Substitutions in an antibody Fv against an NAD(P)-binding domain-containing protein

The target is an NAD(P)-binding domain-containing protein from Companilactobacillus futsaii.

Target sequence: MQELHLKRLIFMVAMGIYNEIPASVCVQDNVDNNPAQIHNLRAAKVIEASSLDYTFLRPGFLIPGPDSVVITHRGENVSGNTTTISSVGAVAVQLVTGNLQASRDSFGLNQPTTKKI

Starting heavy (HC) and light (LC) chains, each numbered sequentially: VH: EVQLQESGPSLVKPSQTLSLTCSVTGDSVLNYARSWIRKFPGNKLEYMGYIDYNDNTEYHPSLKSRISITRDTSKNQYYLQLNSVTTEDTATYYCARFLSNYWGQGTSVTVSS VL: DIVLTQSPATLSVTPGDSVSLSCRASQSIGDFLHWYQQKSHESPRLLIKYASELVSGIPSRFSGSGSGTDFTLSINSVETEDFGMYFCQQWMSDYGTFGGGTKLEIK

Structure prediction before any mutation:
């Protein structure tokens, strides 16, 4: 068995890099709607092309508040417009400690309250 | 249906400011980044810049000292202001939604004494 | 600054021919390249996003390929409505830049 030293990277981009923001949220920030997002998509593509064991964090607008988060994956629409700063930190800790498995994965991070109707 | 329409003067004198309006119907001006593009004589295109819903702007470096893109959400319009024009600014000017097939028909502007 | 060089400047063909239009970037731009068509007296029309993604409603005879510095727009079996100008545009930088264009004309 060969020992591989794959470098682990947790990297923050933004929601919208996959055009995954629905019309009920902030569709204006989908990368095909707003060139200001292109640097996030560019960074993601560079990292995806590498051998790094990455996880992307895709928050919405960062606000203060409690550690409460809904996680969505690539291929899913994001669930809201805002993300608490503390929840980003908490997810990052869970990824580092192995309490959350996410090899070469991409997480949308949003507050749960954005799902209420 | 979504439409964009340019309006403004067709003739501007050198050293003056060119001011153009893009009127957007069928969609909010806030929903997409809004662009200005121009076509010179000789069929060369230049992406002049954009404004997004959050007032972020980026401009072509050659224009940065004399261009301004702004919007008025209450009128559903966005604007181009190009200061200190020369005859080299003679072009057809287009407003467009970023990365899309929603373009105005274009407006011809001549800079001449 | 990122410079896009399109070649040839003019390409004369007969309807039914298959053609390839070249766009070369002065530095790597990944796949952040888009293709536009502009016919006489019309606004530009987006054909291809991100080097190879065909835009909805664009005929399948158009295709794009390449990454990095060398990009190709291909038209399989040119039709009479395809004659006009073709421009590449990069979005690796924050302001976008067009190439100088290729004129596709009837032989």
């Amino acid at each position: 068995m060969q020992e591989l030293h794959l470098k682990r990277l947790i990297f923050m981009v933004a929601m919208g890099i996959y055009n995954e923001i629905p019309a009920s949220v902030c569709v204006q920030d989908n990368v095909d709607n707003n060139p200001a997002q292109i640097h996030n998509l560019r960074a993601a593509k560079v990292i995806e092309a590498s051998s790094l064991d990455y996880t992307f964090l895709r928050p919405g607008f960062l606000i203060p508040g409690p550690d409460s988060v809904v996680i969505t994956h690539r291929g899913e629409n994001v669930s809201g417009n805002t993300t608490t700063i503390s929840s980003v930190g908490a997810v990052a800790v869970q990824l580092v400690t192995g309490n959350l498995q996410a090899s070469r994965d991409s997480f949308g991070l949003n507050q749960p309250t954005t799902k209420k109707i | 249906e979504v439409q964009l329409q340019e309006s403004g003067p067709s003739l501007v004198k050198p050293s003056q400011t060119l001011s153009l309006t893009c009127s957007v119907t069928g969609d909010s001006v806030l929903n997409y980044a809004r662009s200005w593009i121009r076509k010179f004589p000789g069929n060369k295109l230049e992406y002049m810049g954009y404004i997004d819903y959050n007032d972020n702007t980026e401009y072509h470096p050659s224009l940065k000292s004399r261009i301004s893109i702004t919007r008025d959400t209450s009128k559903n319009q966005y604007y181009l202001q190009l200061n200190s024009v020369t005859t080299e600014d003679t072009a057809t000017y287009y407003c467009a939604r970023f990365l899309s097939n929603y373009w105005g028909q274009g407006t011809s502007v001549t800079v001449s004494s | 600054d990122i410079v896009l060089t399109q070649s040839p400047a003019t390409l004369s063909v007969t309807p039914g021919d298959s053609v390839s239009l070249s766009c070369r970037a002065s530095q790597s731009i990944g796949d952040f390249l888009h293709w536009y068509q502009q016919k006489s007296h019309e606004s530009p029309r987006l054909l291809i996003k991100y080097a190879s993604e065909l835009v909805s409603g664009i005929p399948s005879r158009f295709s794009g390929s390449g990454s990095g510095t060398d990009f190709t727009l291909s038209i399989n079996s040119v039709e009479t409505e395809d004659f006009g100008m073709y421009f590449c545009q990069q979005w690796m930088s924050d302001y976008g830049t067009f190439g100088g264009g290729t004129k596709l004309e009837i032989k």

Every structure and outcome here is a prediction, and none comes from measurement.

Round 1. The HC Y53→F + HC F98→E + LC D31→K variant shows greatly reduced predicted binding. It cannot be placed reliably, so the explanation is inferred from the old contacts. HC F53 lacks the hydroxyl for hydrogen bonding to target D29, HC E98 puts an acid near target D32, and LC K31 would repel target K45, formerly a salt-bridge partner.

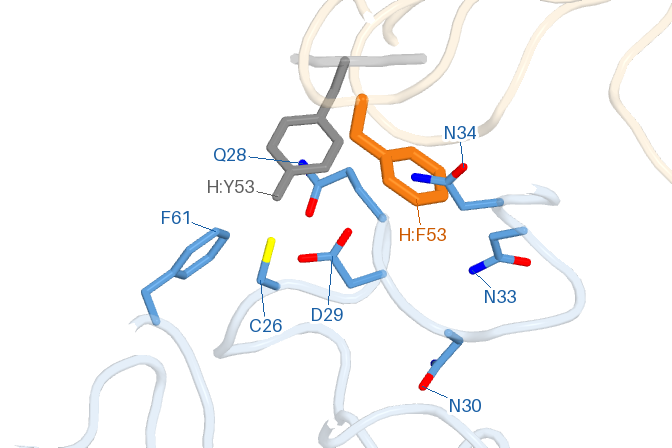
HC Y53→F laid onto the earlier pose near target C26, Q28 and D29, with the old side chain gray, the new one orange and target residues blue. Dashes in these pictures mark polar contacts in a single prediction; the text follows the consensus of the predictions, so the two can differ.

Round 2. HC A33→T + HC D52→T + LC M92→L is predicted to be roughly binding-neutral and is not kept. HC T33 adds a hydrogen bond to the backbone of target N33, perhaps offsetting the one HC T52 loses to target N34. LC L92 retains the backbone hydrogen bond to target R42.

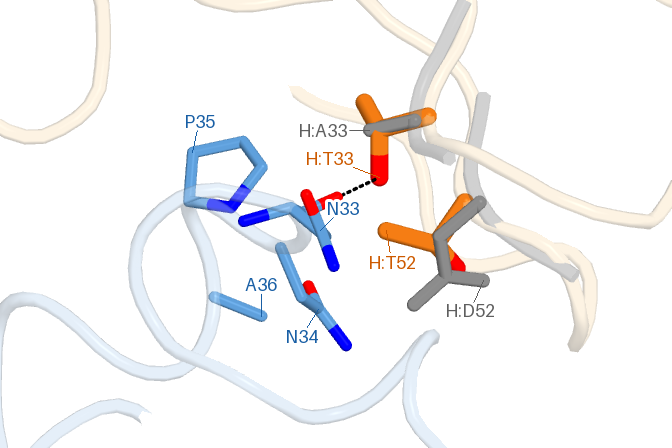
HC A33→T + HC D52→T beside target N33, N34 and P35.

Round 3. According to the structural model, HC D52→S + HC Y53→N + LC D31→N sharply decreases binding. HC N53 hydrogen bonds to target D29 and N34 but gives up the ring's packing against target C26 and D29. HC S52 hardly reaches target N34, and neutral LC N31 loses the salt bridge to target K45.

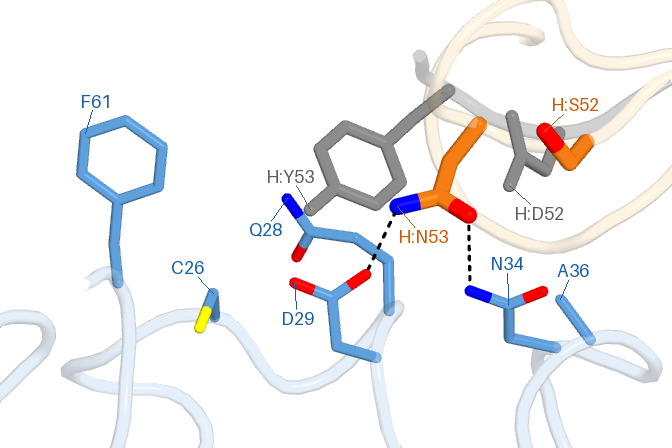
HC D52→S + HC Y53→N near target C26, Q28, D29 and N34.

Round 4. With HC Y32→R + HC N54→K + LC G30→F, the expected result is a tighter binder than the parent sequence, and all three are carried forward. HC R32 adds a hydrogen bond to target N33, LC F30 supplies a hydrophobic ring against target V46, and HC K54 only grazes target D29 and F61. Elsewhere, HC Y50 gains a hydrogen bond to the backbone of target A36, and LC D94 a salt bridge to target R42.

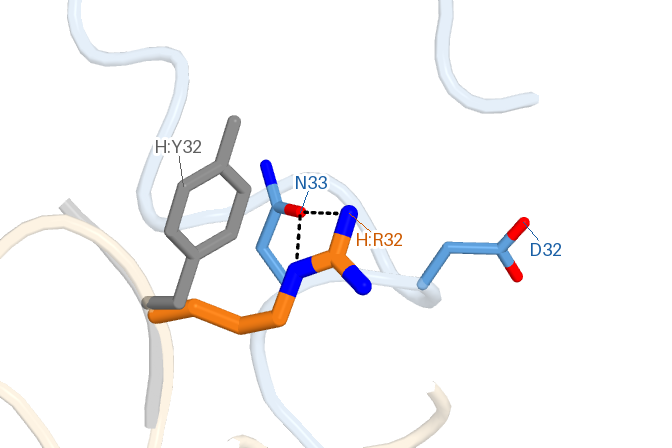
HC Y32→R beside target D32 and N33.

Round 5. The HC D52→R + LC D31→Y + LC D94→E variant shows much weaker computed binding and has no dependable pose. Plausibly, arginine is too bulky beside target N34, while tyrosine cannot replace the salt bridge to target K45. LC E94 keeps the charge that paired with target R42, on a longer side chain.

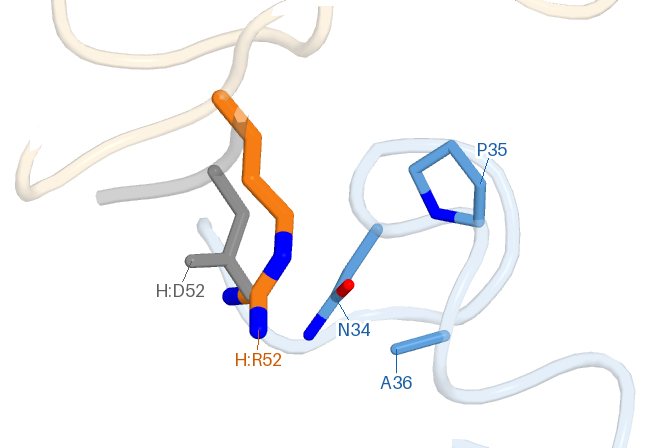
HC D52→R with target N34, P35 and A36.

Round 6. HC N31→A + LC Y50→K + LC W91→Y is a large predicted loss for binding. The smaller LC Y91 ring no longer rests on target P35 and I38, and HC Y50 and HC D52 lose their hydrogen bonds. New polar contacts, including a salt bridge from LC K50 to target D32, apparently cannot compensate. HC A31 remains peripheral.

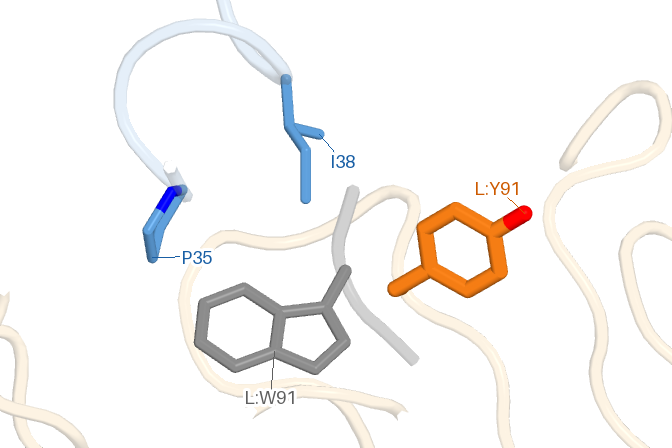
LC W91→Y beside target P35 and I38.

Round 7. In the model, HC N31→S + HC D52→N increases binding, and both substitutions join the parent sequence. The contacts do not explain this: HC S31 still only brushes target Q28 and N33, and HC N52 hydrogen bonds to target N34 as aspartate did. Removing a negative charge near an acidic target loop may help.

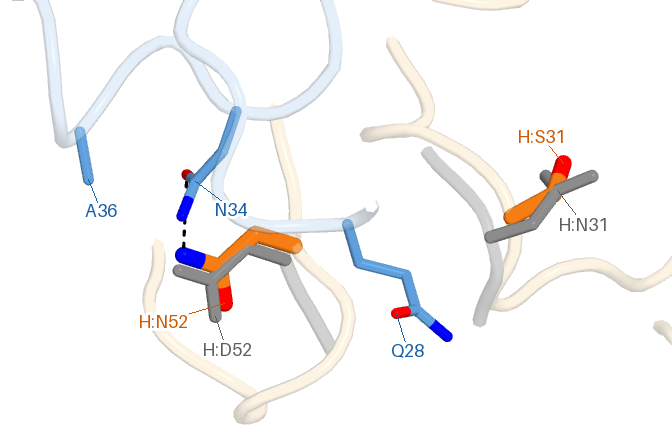
HC N31→S + HC D52→N near target Q28, N34 and A36.

Round 8. The test is HC D55→G + LC Y50→H + LC M92→F, and the result is a tighter predicted binder that becomes the parent sequence. LC H50 and LC F92 preserve the contacts with target D32 and R42 respectively, and HC G55 makes no lasting contact. LC F30 now reaches target A49, while HC K54 loses a salt bridge to target D29. These shifts leave the source of the gain unclear.

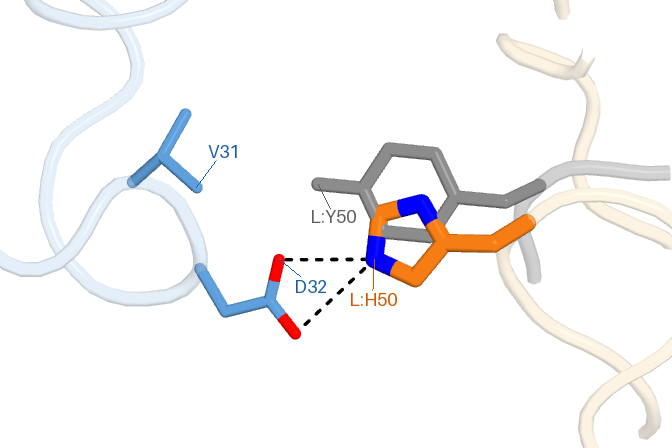
LC Y50→H beside target V31 and D32.

Round 9. The HC R32→K + LC F30→T + LC S93→N variant shows reduced modelled binding. Threonine seems too small to replace the ring lying across target K45, V46 and A49. HC K32 also loses the hydrogen bond to target N33, while LC N93 stays marginal to target R42.

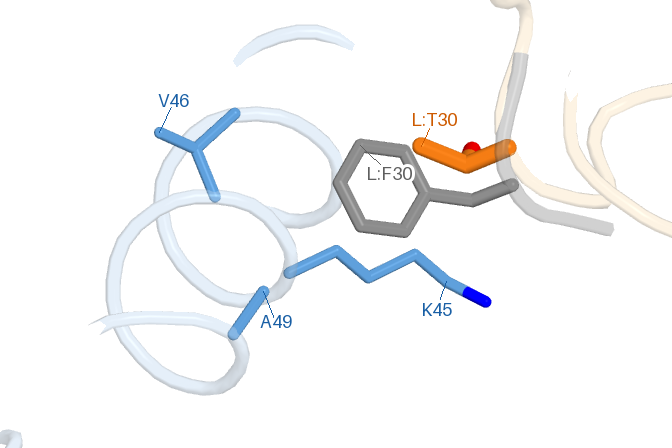
LC F30→T near target K45, V46 and A49.

Round 10. HC K54→Y + HC F98→G + LC F92→I is a computed loss for binding. Glycine removes the ring that lay against target D32, N33 and P35, and HC Y53 lets go of target D29. That probably outweighs the new hydrogen bond from HC Y54 to target D29. LC I92 keeps the contacts with target R42.

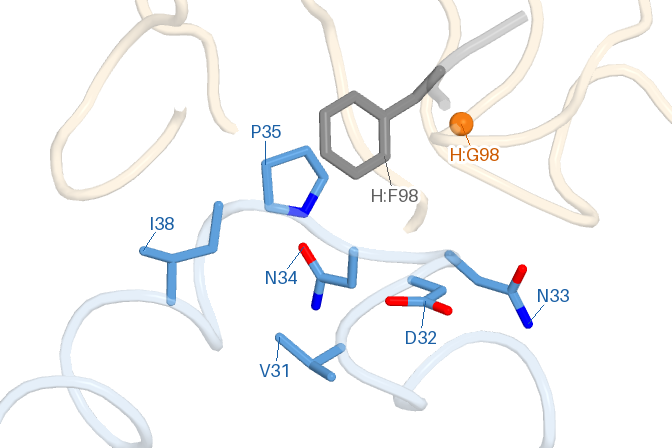
HC F98→G among target D32, N33, P35 and I38.

Round 11. According to the model, HC F98→Y + LC F32→L leaves binding essentially unaffected, so the parent sequence stands. HC Y98 meets the same target residues as phenylalanine, suggesting that either ring serves. LC L32 holds target L41 and K45 but loses target I38 and R42, at no evident net cost.

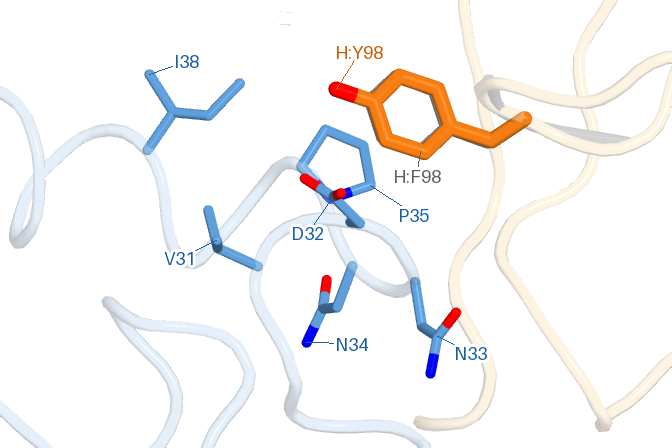
HC F98→Y among target D32, N33, P35 and I38.

Round 12. With HC L30→P + LC K49→R + LC D94→N, the binder is expected to be about as tight as the parent sequence, which stays. LC R49 conserves the salt bridge to target D32, and LC N94 replaces the one to target R42 with a hydrogen bond. HC P30, like leucine, only skims target Q28.

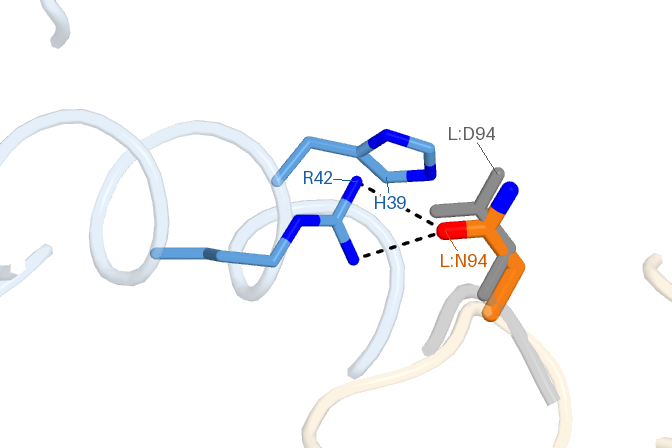
LC D94→N beside target H39 and R42.

Round 13. The HC L30→T + HC Y50→P + HC L99→Y variant shows reduced predicted binding. HC P50 still touches target P35 but cannot donate a hydrogen bond to the backbone of target A36. HC T30 and HC Y99 keep their predecessors' contacts, while LC H50 loses its packing against target D32.

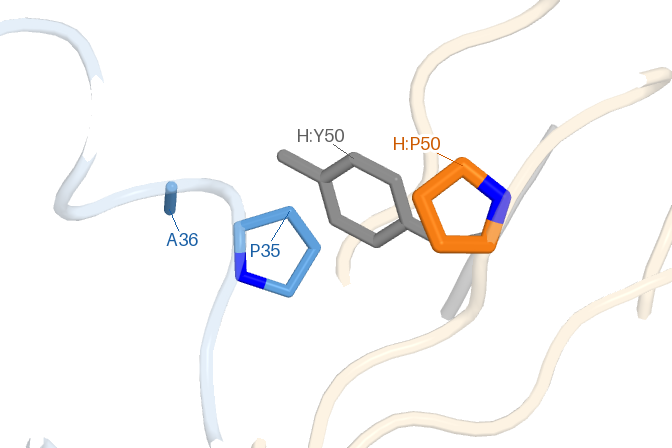
HC Y50→P beside target P35 and A36.

Round 14. HC L30→Y + HC Y50→R is a large modelled loss for binding. HC Y30 stays at the margin, so arginine is the likelier cause. The bond to target A36 disappears, and LC W91 and LC F32 lose contact with target P35 and I38 respectively, as though a long charged side chain unsettles this hydrophobic patch.

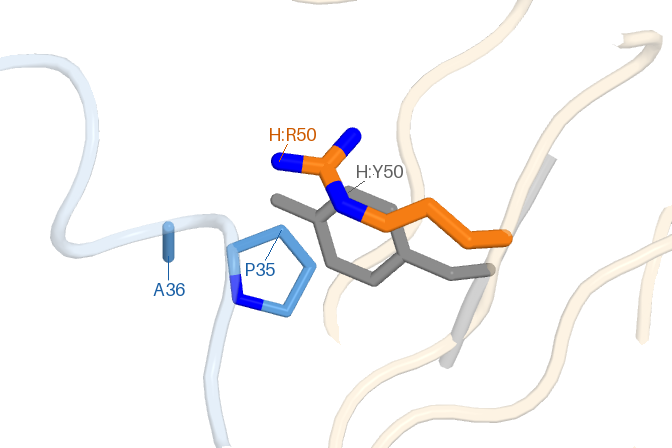
HC Y50→R beside target P35 and A36.

Round 15. In the model, HC N52→V + LC H50→R + LC W91→Y decreases binding. Valine sits against target N34 but has no polar group to bond with it, LC Y91 loses target P35, and HC Y50 loses its bond to target A36. A salt bridge from LC R50 to target D32 appears insufficient to offset this.

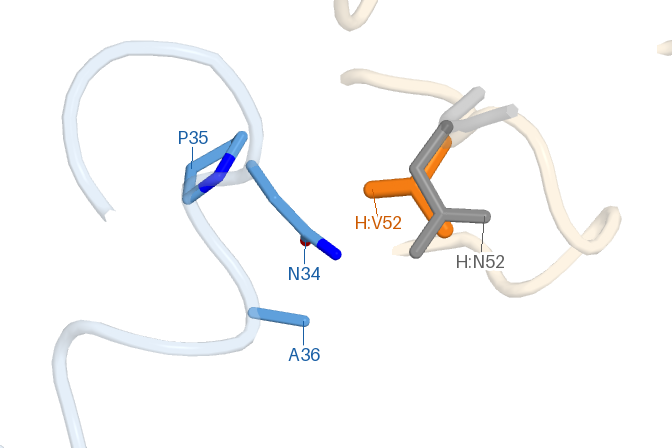
HC N52→V beside target N34, P35 and A36.

Round 16. The test is HC Y50→F + HC F98→R, and the result is a looser predicted binder than the parent sequence. Lacking the hydroxyl, HC F50 keeps target P35 but loses the bond to target A36. HC R98 trades packing against target D32 for a hydrogen bond to its backbone. Either substitution could be responsible.

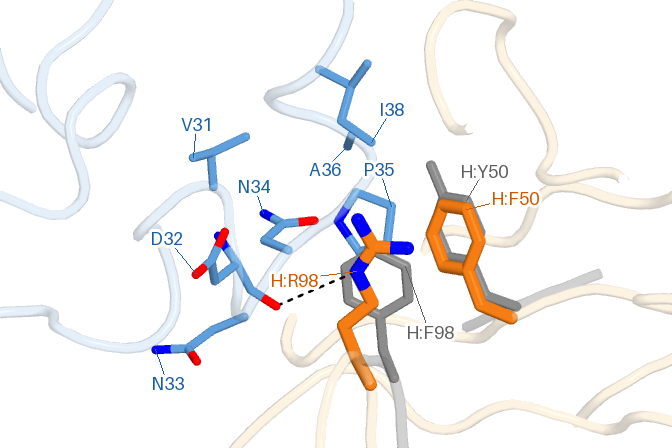
HC Y50→F + HC F98→R near target D32, N33, P35 and A36.

Round 17. The HC R32→Y + HC Y53→H variant shows about unchanged computed binding and is not kept. HC H53 retains the hydrogen bond to target D29 and exchanges contact with target C26 for N34. HC Y32 loses the bond to target N33, possibly balanced by a regained salt bridge between HC K54 and target D29.

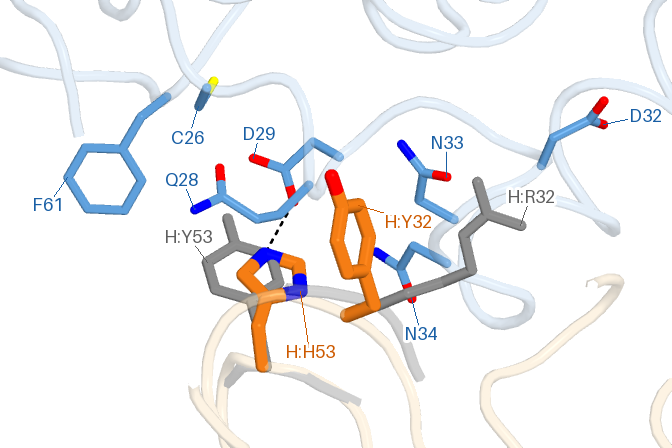
HC R32→Y + HC Y53→H near target Q28, D29, N33 and N34.

The best design is the one from round 8, predicted to bind far better than the start. It carries HC N31→S + HC Y32→R + HC D52→N + HC N54→K + HC D55→G + LC G30→F + LC Y50→H + LC M92→F.

Final sequence: VH: EVQLQESGPSLVKPSQTLSLTCSVTGDSVLSRARSWIRKFPGNKLEYMGYINYKGNTEYHPSLKSRISITRDTSKNQYYLQLNSVTTEDTATYYCARFLSNYWGQGTSVTVSS VL: DIVLTQSPATLSVTPGDSVSLSCRASQSIFDFLHWYQQKSHESPRLLIKHASELVSGIPSRFSGSGSGTDFTLSINSVETEDFGMYFCQQWFSDYGTFGGGTKLEIK

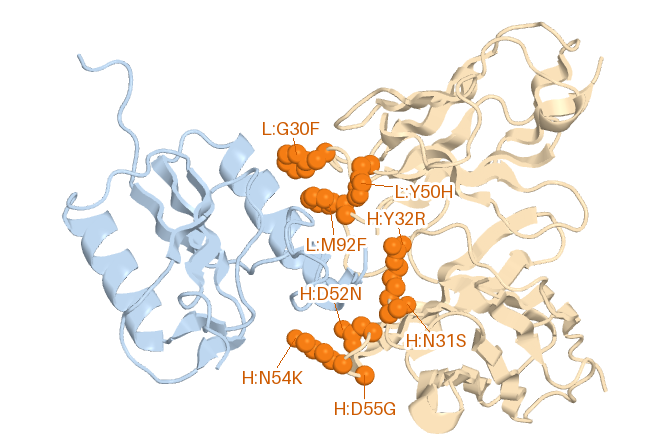
The final complex, with the target pale blue, the binder pale orange and side chains that differ from the start as orange spheres.

Because substitutions always come in groups, each positional preference is an inference. The predictions favor aromatic side chains around target P35: tyrosine at HC 50, which also bonds to the backbone of target A36, phenylalanine or tyrosine at HC 98, and tryptophan at LC 91. They also favor phenylalanine at LC 30 against target V46 and A49, and a hydrogen-bonding ring, tyrosine or histidine, at HC 53 beside target D29.

Among polar contacts, they favor asparagine at HC 52 for target N34, aspartate at LC 31 for target K45, and either lysine or arginine at LC 49 for target D32. HC 32, LC 32 and LC 94 appear more tolerant. The changes to avoid, on these predictions, are charged residues at HC 50, HC 98 or LC 50, removal or shrinking of the rings around target P35, and loss of the acid at LC 31, which accompanies a large drop every time it is tried.